Nanobody design against a Flavobacteriales N-acetyltransferase

The target was an N-acetyltransferase from a Flavobacteriales bacterium, possibly a single domain of the protein.

Target sequence: MSDLSRIPMVNDTSSRQFEMEVDGRMAKVEYELNGTKMFLTHAKVPKSLAGKGVGAEIVERVFTFIEENNLKLVPMCSFVTAHLRKHPEWKRIVEKGVEV

Starting nanobody, numbered sequentially along the chain: QVQLQESGGGLVQAGGSLRLSCAASGSTSSIKGMGWYRQAPGKEREFVAGIYRVGITAYADSVKGRFTISRDNDTVYLQMNSLKPEDTAVYYCAASLGLDLGEAGDMDYWGQGTQVTVSS

Here is the predicted structure of the unmutated complex.
């Protein structure tokens, strides 16, 4: 079964990116951290994984990581801002003053 | 090197509007964002608004809903509506090679400043 809930996300701090490997392909979300602000700068989901919910899953897990570590989100790419617009409850973790 | 030139400051009655402009010139390709800070006499320089090259904007709470930042190529504008006497300050354009426009210490280039005076 292709159950995304069983696939781990790794925070590779040396590369400053979150990673999920699904079916031998890597989805990732790149970031820069400054103090408590986590800038999500780029998201890449391989086209071979399109339609499997991988993009929404990695973004949800990254948002959860941000909240659990008392960080604030600064979205810097369209993939992340699109997810925020579909799920506006997550705007609670967005850095004060930042408009999405 | 980058040079920033502000314009558009002046005297305005409370409730009025002004539009500030900041033209960036020189080696501008590395600029990731630009913004506005302001400093009233006896106070520390404070963040007003910022805009990233990718189009994301941020505002200080005190100006949100009244001020709008926008960008056209290497020129950034600040539309200031519903001005209050407390908005009186020198407004500085600033540019950063990094991502945190809300921290004055992270800004790499500064303009000379333009005075905004809001009379009651």
């Amino acid at each position: 079964m292709s159950d995304l809930s069983r696939i781990p996300m790794v925070n590779d701090t040396s590369s400053r990116q979150f990673e999920m490997e699904v079916d031998g392909r890597m989805a990732k979300v790149e970031y820069e951290l400054n103090g408590t602000k986590m800038f999500l700068t780029h998201a890449k989901v391989p086209k071979s994984l399109a339609g499997k919910g991988v993009g929404a899953e990695i973004v949800e897990r990254v948002f959860t990581f941000i909240e659990e570590n008392n960080l604030k989100l600064v979205p810097m790419c369209s993939f992340v801002t699109a997810h925020l617009r579909k799920h506006p409850e997550w705007k609670r973790i967005v850095e004060k003053g930042v408009e999405v | 090197q980058v040079q920033l030139q502000e314009s558009g400051g002046g005297l305005v009655q409370a409730g009025g509007s002004l539009r500030l402009s900041c033209a960036a010139s020189g080696s501008t390709s590395s600029i990731k964002g630009m913004g506005w800070y302001r400093q009233a006499p006896g106070k520390e320089r404070e963040f007003v608004a910022g805009i990233y090259r990718v189009g994301i904007t941020a505002y200080a709470d005190s100006v949100k809903g009244r001020f709008t930042i926008s960008r056209d190529n290497d020129t950034v504008y600040l539309q200031m509506n519903s001005l209050k006497p407390e908005d009186t300050a020198v407004y500085y354009c600033a540019a950063s090679l990094g991502l945190d426009l809300g921290e004055a210490g992270d800004m790499d280039y500064w303009g000379q400043g333009t005075q905004v005076t809001v009379s009651s």

All structures and binding outcomes described here were computed, and none was measured.

The first variant changed G to L at position 102, in the binder's CDR3, and its predicted binding was better than that of the starting design. The glycine had only grazed the target's K37, whereas the leucine packed against it. Lysine carries a long hydrocarbon stem beneath its charged tip, and covering that stem with a nonpolar side chain probably accounted for the gain. This variant became the incumbent.

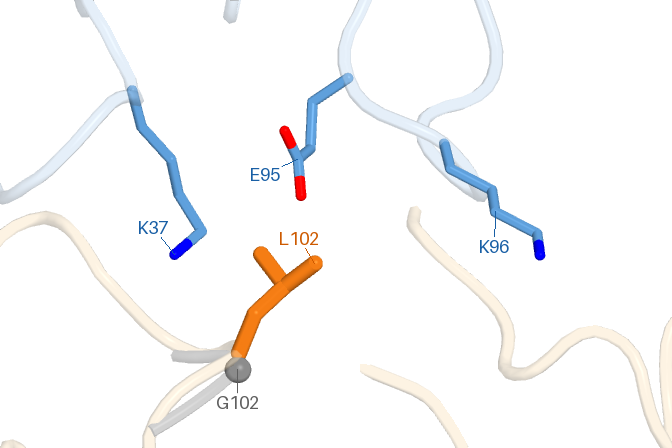
G to L at position 102, with the old side chain in gray, the new one in orange, and target residues K37, E95 and K96 in blue. Throughout, dashed lines are the polar contacts of just the one model drawn; the text follows the consensus of the predictions, so the two can differ.

A change of D to E at position 106, also in CDR3, appeared to leave modeled binding about the same. The aspartate had formed a hydrogen bond with the target's N34, which the longer glutamate hardly reached, while the binder's L102 picked up a contact with the target's E95. The hydrogen bond seemed dispensable in this variant, which kept the negative charge. The incumbent stayed.

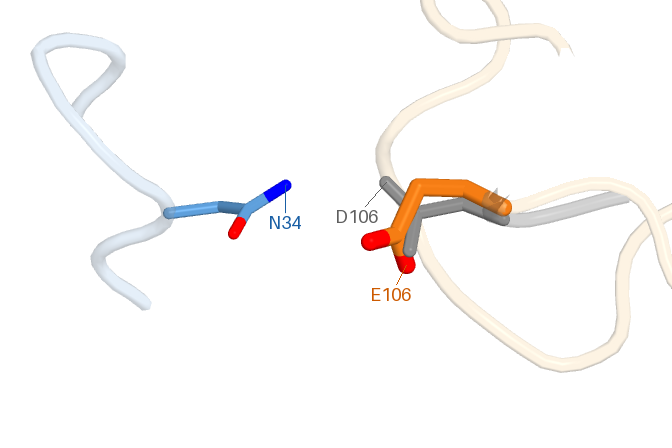
D to E at position 106, beside the target's N34.

The model suggested that A to Q at position 58, in CDR2, greatly loosened binding relative to the incumbent. The alanine had rested against the target's V98, and with glutamine no reliable complex was predicted. The binder's T57 and Y59, on either side, made backbone hydrogen bonds with the target's E99 and G97, so a longer side chain may not have fitted between such closely paired chains.

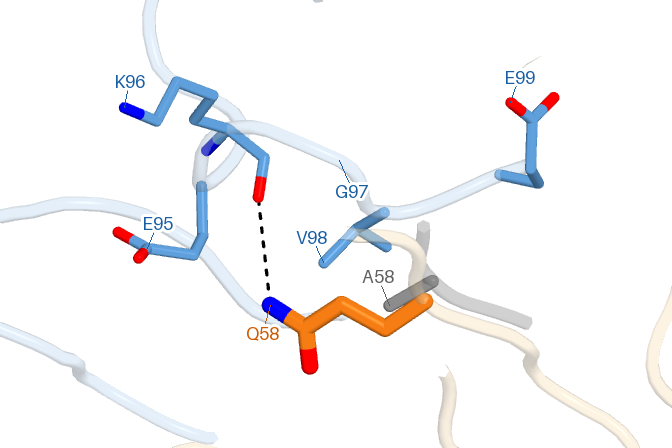
A to Q at position 58, with the target's stretch from E95 to E99.

Given D to N at position 100, in CDR3, the binder was expected to bind far worse. Asparagine preserved the aspartate's hydrogen bond to the target's N34 and its packing against N34, K37 and F39, but lost the salt bridge to K37. L102 again gained its contact with the target's E95. Because the two side chains are nearly the same shape, the missing charge was the likeliest cause.

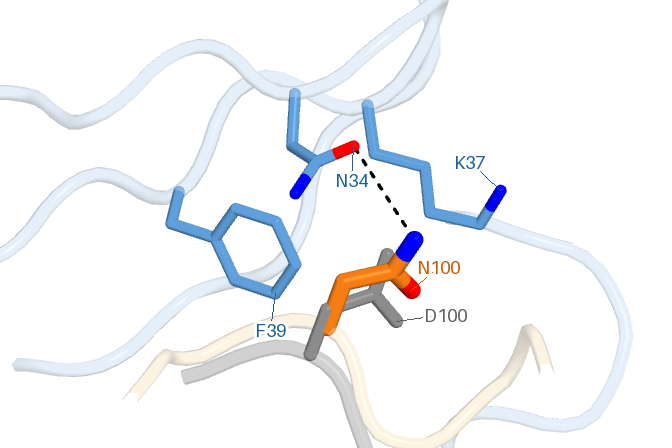
D to N at position 100, with target residues N34, K37 and F39.

With D to N at position 106, predicted binding was much poorer than the incumbent's. The hydrogen bond to the target's N34 gave way to a glancing contact, and L102 reached the target's E95. Glutamate had produced the same pattern at no apparent cost, so the contacts did not explain the difference. The comparison suggested that a negative charge mattered here, even without a salt bridge.

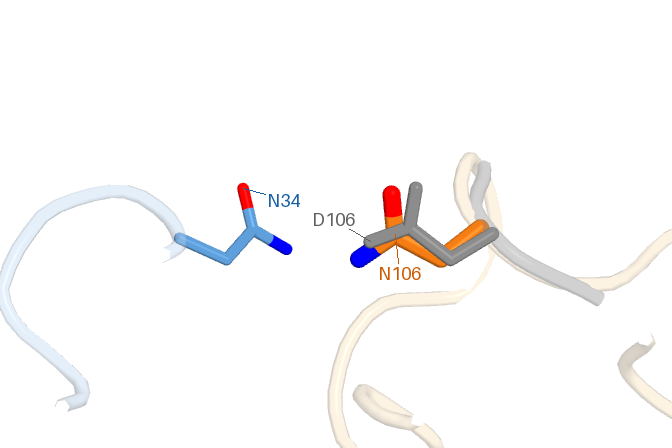
D to N at position 106, next to the target's N34.

For A to G at position 58, the predicted interface was far weaker than the incumbent's. Without the methyl group that had sat against the target's V98, the residue only brushed G97 and V98, and a contact between L102 and the target's E95 did not compensate. Glycine probably left a small gap and may have loosened the paired backbone. Together with the glutamine result, this pointed to a narrow size requirement.

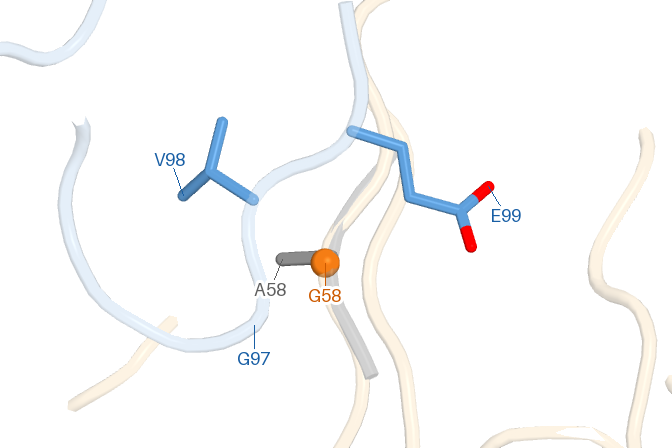
A to G at position 58, with target residues G97, V98 and E99.

Changing L to V at position 102 appeared to impair modeled binding severely. Leucine had lain against the target's K37, but the valine variant could not be placed on the target with confidence. Valine is also nonpolar, yet it is shorter and branches next to the backbone. It may have lacked leucine's reach while restricting a loop that glycine had left flexible.

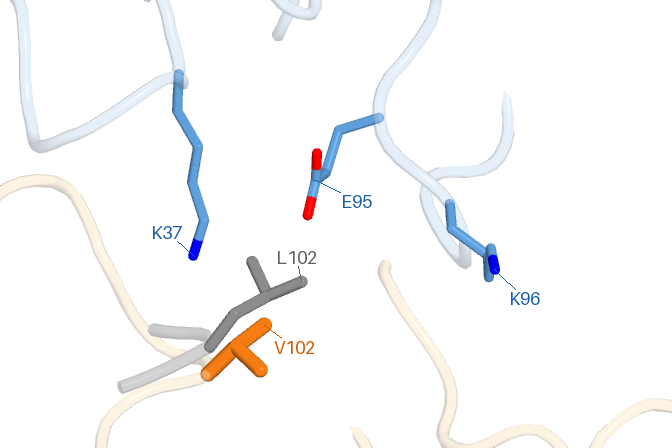
L to V at position 102, near target residues K37, E95 and K96.

The prediction for D to T at position 100 was much looser binding. No dependable pose emerged to compare with the aspartate's contacts to the target's N34, K37 and F39. Threonine can form hydrogen bonds, but it is shorter and uncharged. The result agreed with the asparagine variant in suggesting that polarity alone could not replace the acid.

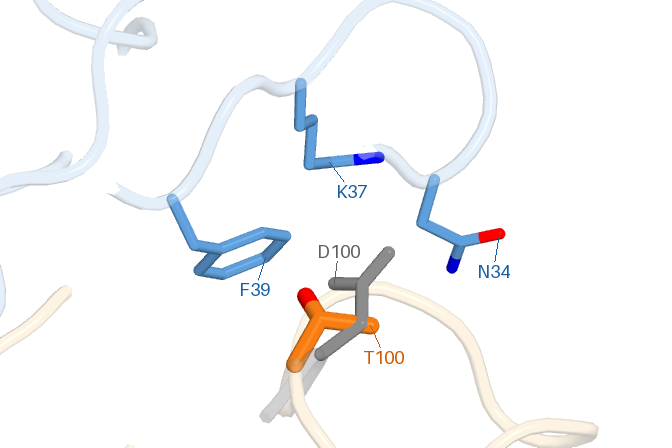
D to T at position 100, overlaid on the incumbent's pose, with target residues N34, K37 and F39.

With E to D at position 103, in CDR3, the binder was expected to bind worse than the incumbent. The glutamate had formed a second salt bridge with the target's K37, whereas the aspartate lost it and only skimmed N34. The charge was unchanged, so the side chain, one methylene shorter, probably could not carry it close enough to the lysine.

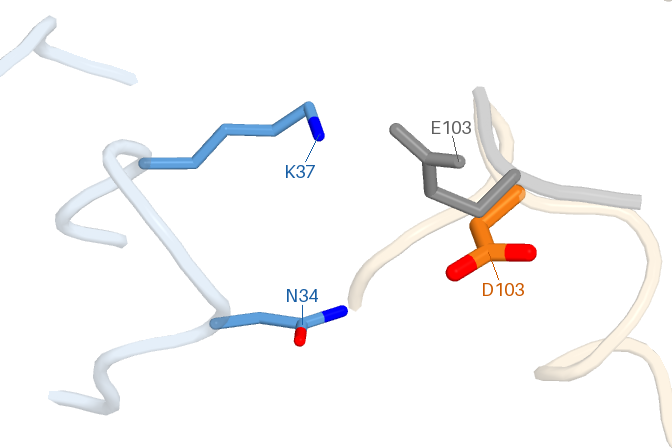
E to D at position 103, with the target's N34 and K37.

When the change was L to G at position 99, in CDR3, computed binding was far poorer. The leucine had packed against the target's E32 and F39, on its strands, and the glycine variant had no convincing bound arrangement. Removing the side chain presumably uncovered the aromatic ring of F39, and it may also have made the loop too mobile to position the neighboring D100.

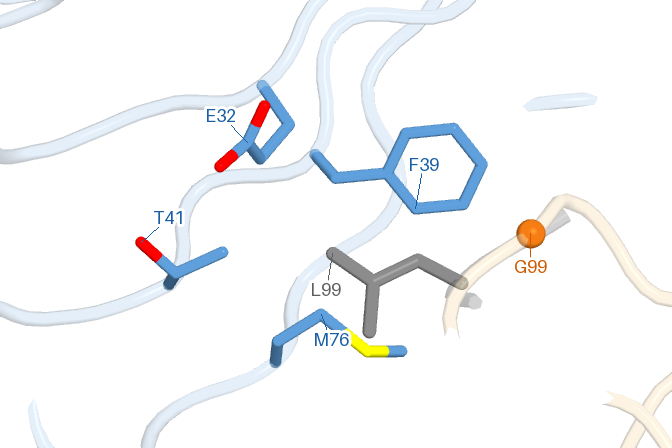
L to G at position 99, overlaid on the incumbent's pose, with target residues E32, F39, T41 and M76.

For Y to F at position 59, in CDR2, the predicted interface was weaker than the incumbent's. Both residues made the backbone hydrogen bond with the target's G97 and packed against its E99, so the contacts offered no explanation. The only chemical difference was the tyrosine hydroxyl, which may have suited the polar surroundings or helped to steady the binder itself.

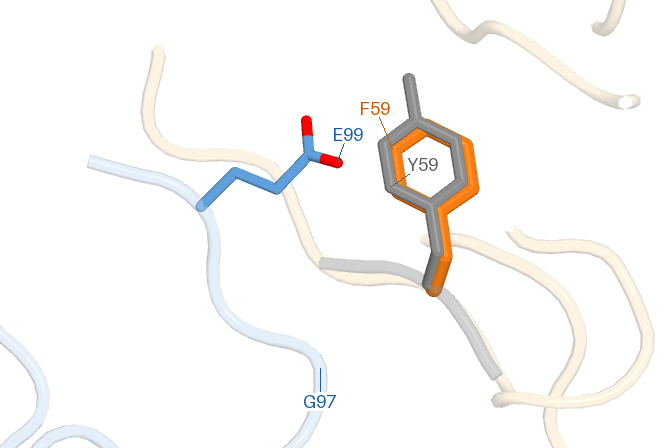
Y to F at position 59, with the target's G97 and E99.

A change of A to Y at position 58 appeared to damage modeled binding badly. Where alanine had fitted against the target's V98, tyrosine yielded no trustworthy complex. An aromatic ring needs far more room than a methyl group, and it probably held the two backbones apart, as glutamine may have done.

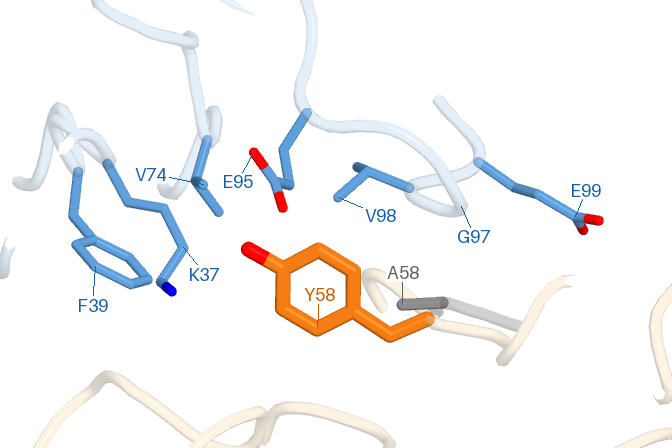
A to Y at position 58, with target residues including V74, G97, V98 and E99.

The model suggested that L to H at position 102 greatly weakened binding. Leucine's packing on the target's K37 had no clear counterpart, since the position of the histidine variant was uncertain. A flat, polar ring would be a poor cover for a lysine stem. Of the residues tried here, only leucine seemed to combine suitable length, shape and nonpolar character.

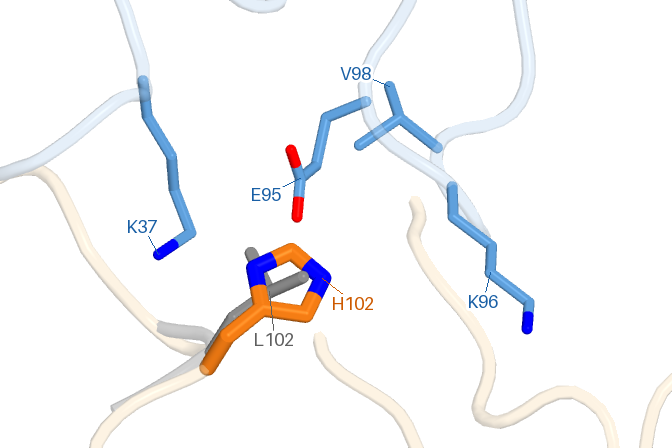
L to H at position 102, overlaid on the incumbent's pose, with target residues K37, E95, K96 and V98.

Given Y to F at position 52, in CDR2, the binder was expected to bind about as well as the incumbent. Tyrosine had packed against the target's M76, and phenylalanine touched both M76 and F39, while L102 gained the contact with the target's E95. The hydroxyl thus seemed unnecessary here, but the added contacts brought no clear benefit, and the incumbent was retained.

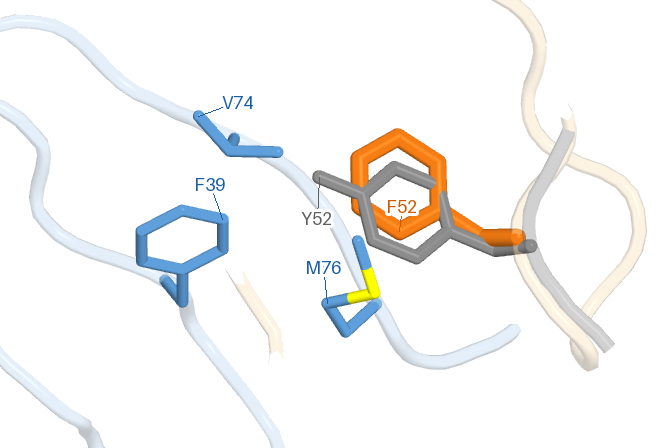
Y to F at position 52, with target residues F39, V74 and M76.

With Y to W at position 52, predicted binding was far better. Tryptophan kept the tyrosine's contact with the target's M76 and extended to F39 and V74, and L102 again met the target's E95. Phenylalanine had gained the F39 and E95 contacts without improving, so the advantage probably came from the larger ring reaching V74 and covering the hydrophobic patch more fully. This variant became the incumbent, carrying both W52 and L102.

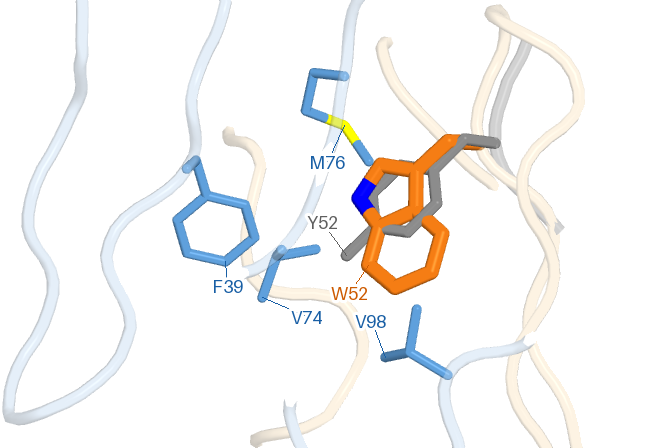
Y to W at position 52, with target residues F39, V74, M76 and V98.

For A to F at position 58, the predicted interface was far weaker than that of the new incumbent. The alanine's contact with the target's V98 was replaced by no credible binding mode. Phenylalanine is nonpolar like alanine, so its bulk was the more likely problem.

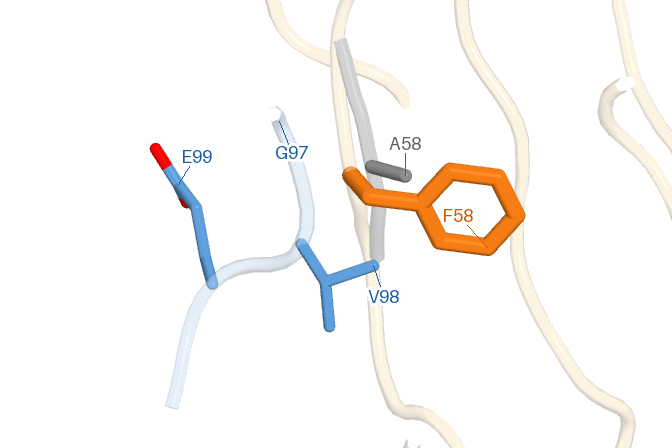
A to F at position 58, overlaid on the incumbent's pose, with target residues G97, V98 and E99.

The change of A to Y at position 58, now made alongside W52, appeared to impair modeled binding severely. As before, the snug contact with the target's V98 gave way to an unresolved complex. The stronger predicted interface around W52 evidently did not offset a large ring here, and the incumbent kept its alanine.

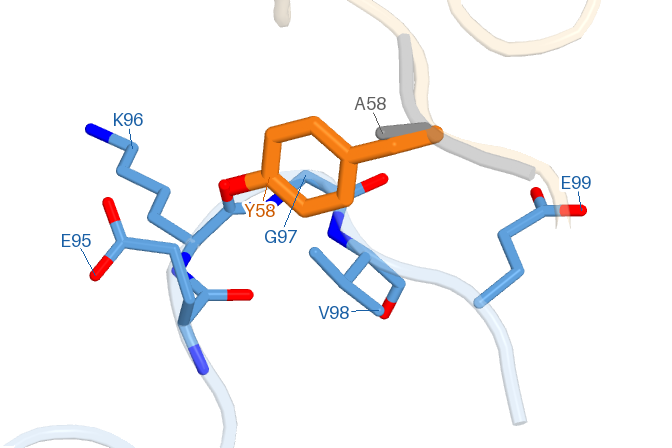
A to Y at position 58, overlaid on the incumbent's pose, with the target's stretch from E95 to E99.

The best design carried two changes, G to L at position 102 and Y to W at position 52. Its interface was modeled with confidence, and it was predicted to bind far better than the starting nanobody.

Final sequence: QVQLQESGGGLVQAGGSLRLSCAASGSTSSIKGMGWYRQAPGKEREFVAGIWRVGITAYADSVKGRFTISRDNDTVYLQMNSLKPEDTAVYYCAASLGLDLLEAGDMDYWGQGTQVTVSS

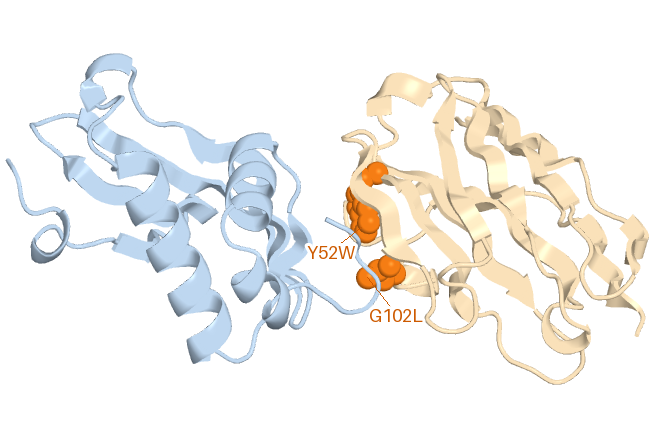
The whole final complex, with the target in pale blue, the binder in pale orange, and the side chains that differ from the start as orange spheres.

The predictions favored a binder that covered the target's hydrophobic patch at F39, V74 and M76. Tryptophan did this best among the aromatics tried at binder position 52. The binder's V54 and I56 also lay against M76, though neither was varied, and its L99 covered the target's E32 and F39, where glycine was strongly disfavored.

Around the target's K37 and N34, the predictions favored acids and a well-fitted nonpolar contact. That meant aspartate at binder position 100, the reach of glutamate at 103, either acid at 106, and leucine at 102 against the target's K37 and E95.

Along the target's loop from K96 to E99, they favored close backbone pairing through binder positions 57 and 59, with alanine at 58 and tyrosine at 59. A salt bridge from the binder's framework D61 to the target's K96 was also present but untested. The changes to avoid, on these predictions, were neutralizing position 100 or 106, shortening 99 or 103, placing valine or histidine at 102, removing the hydroxyl at 59, and making position 58 either larger or smaller than alanine.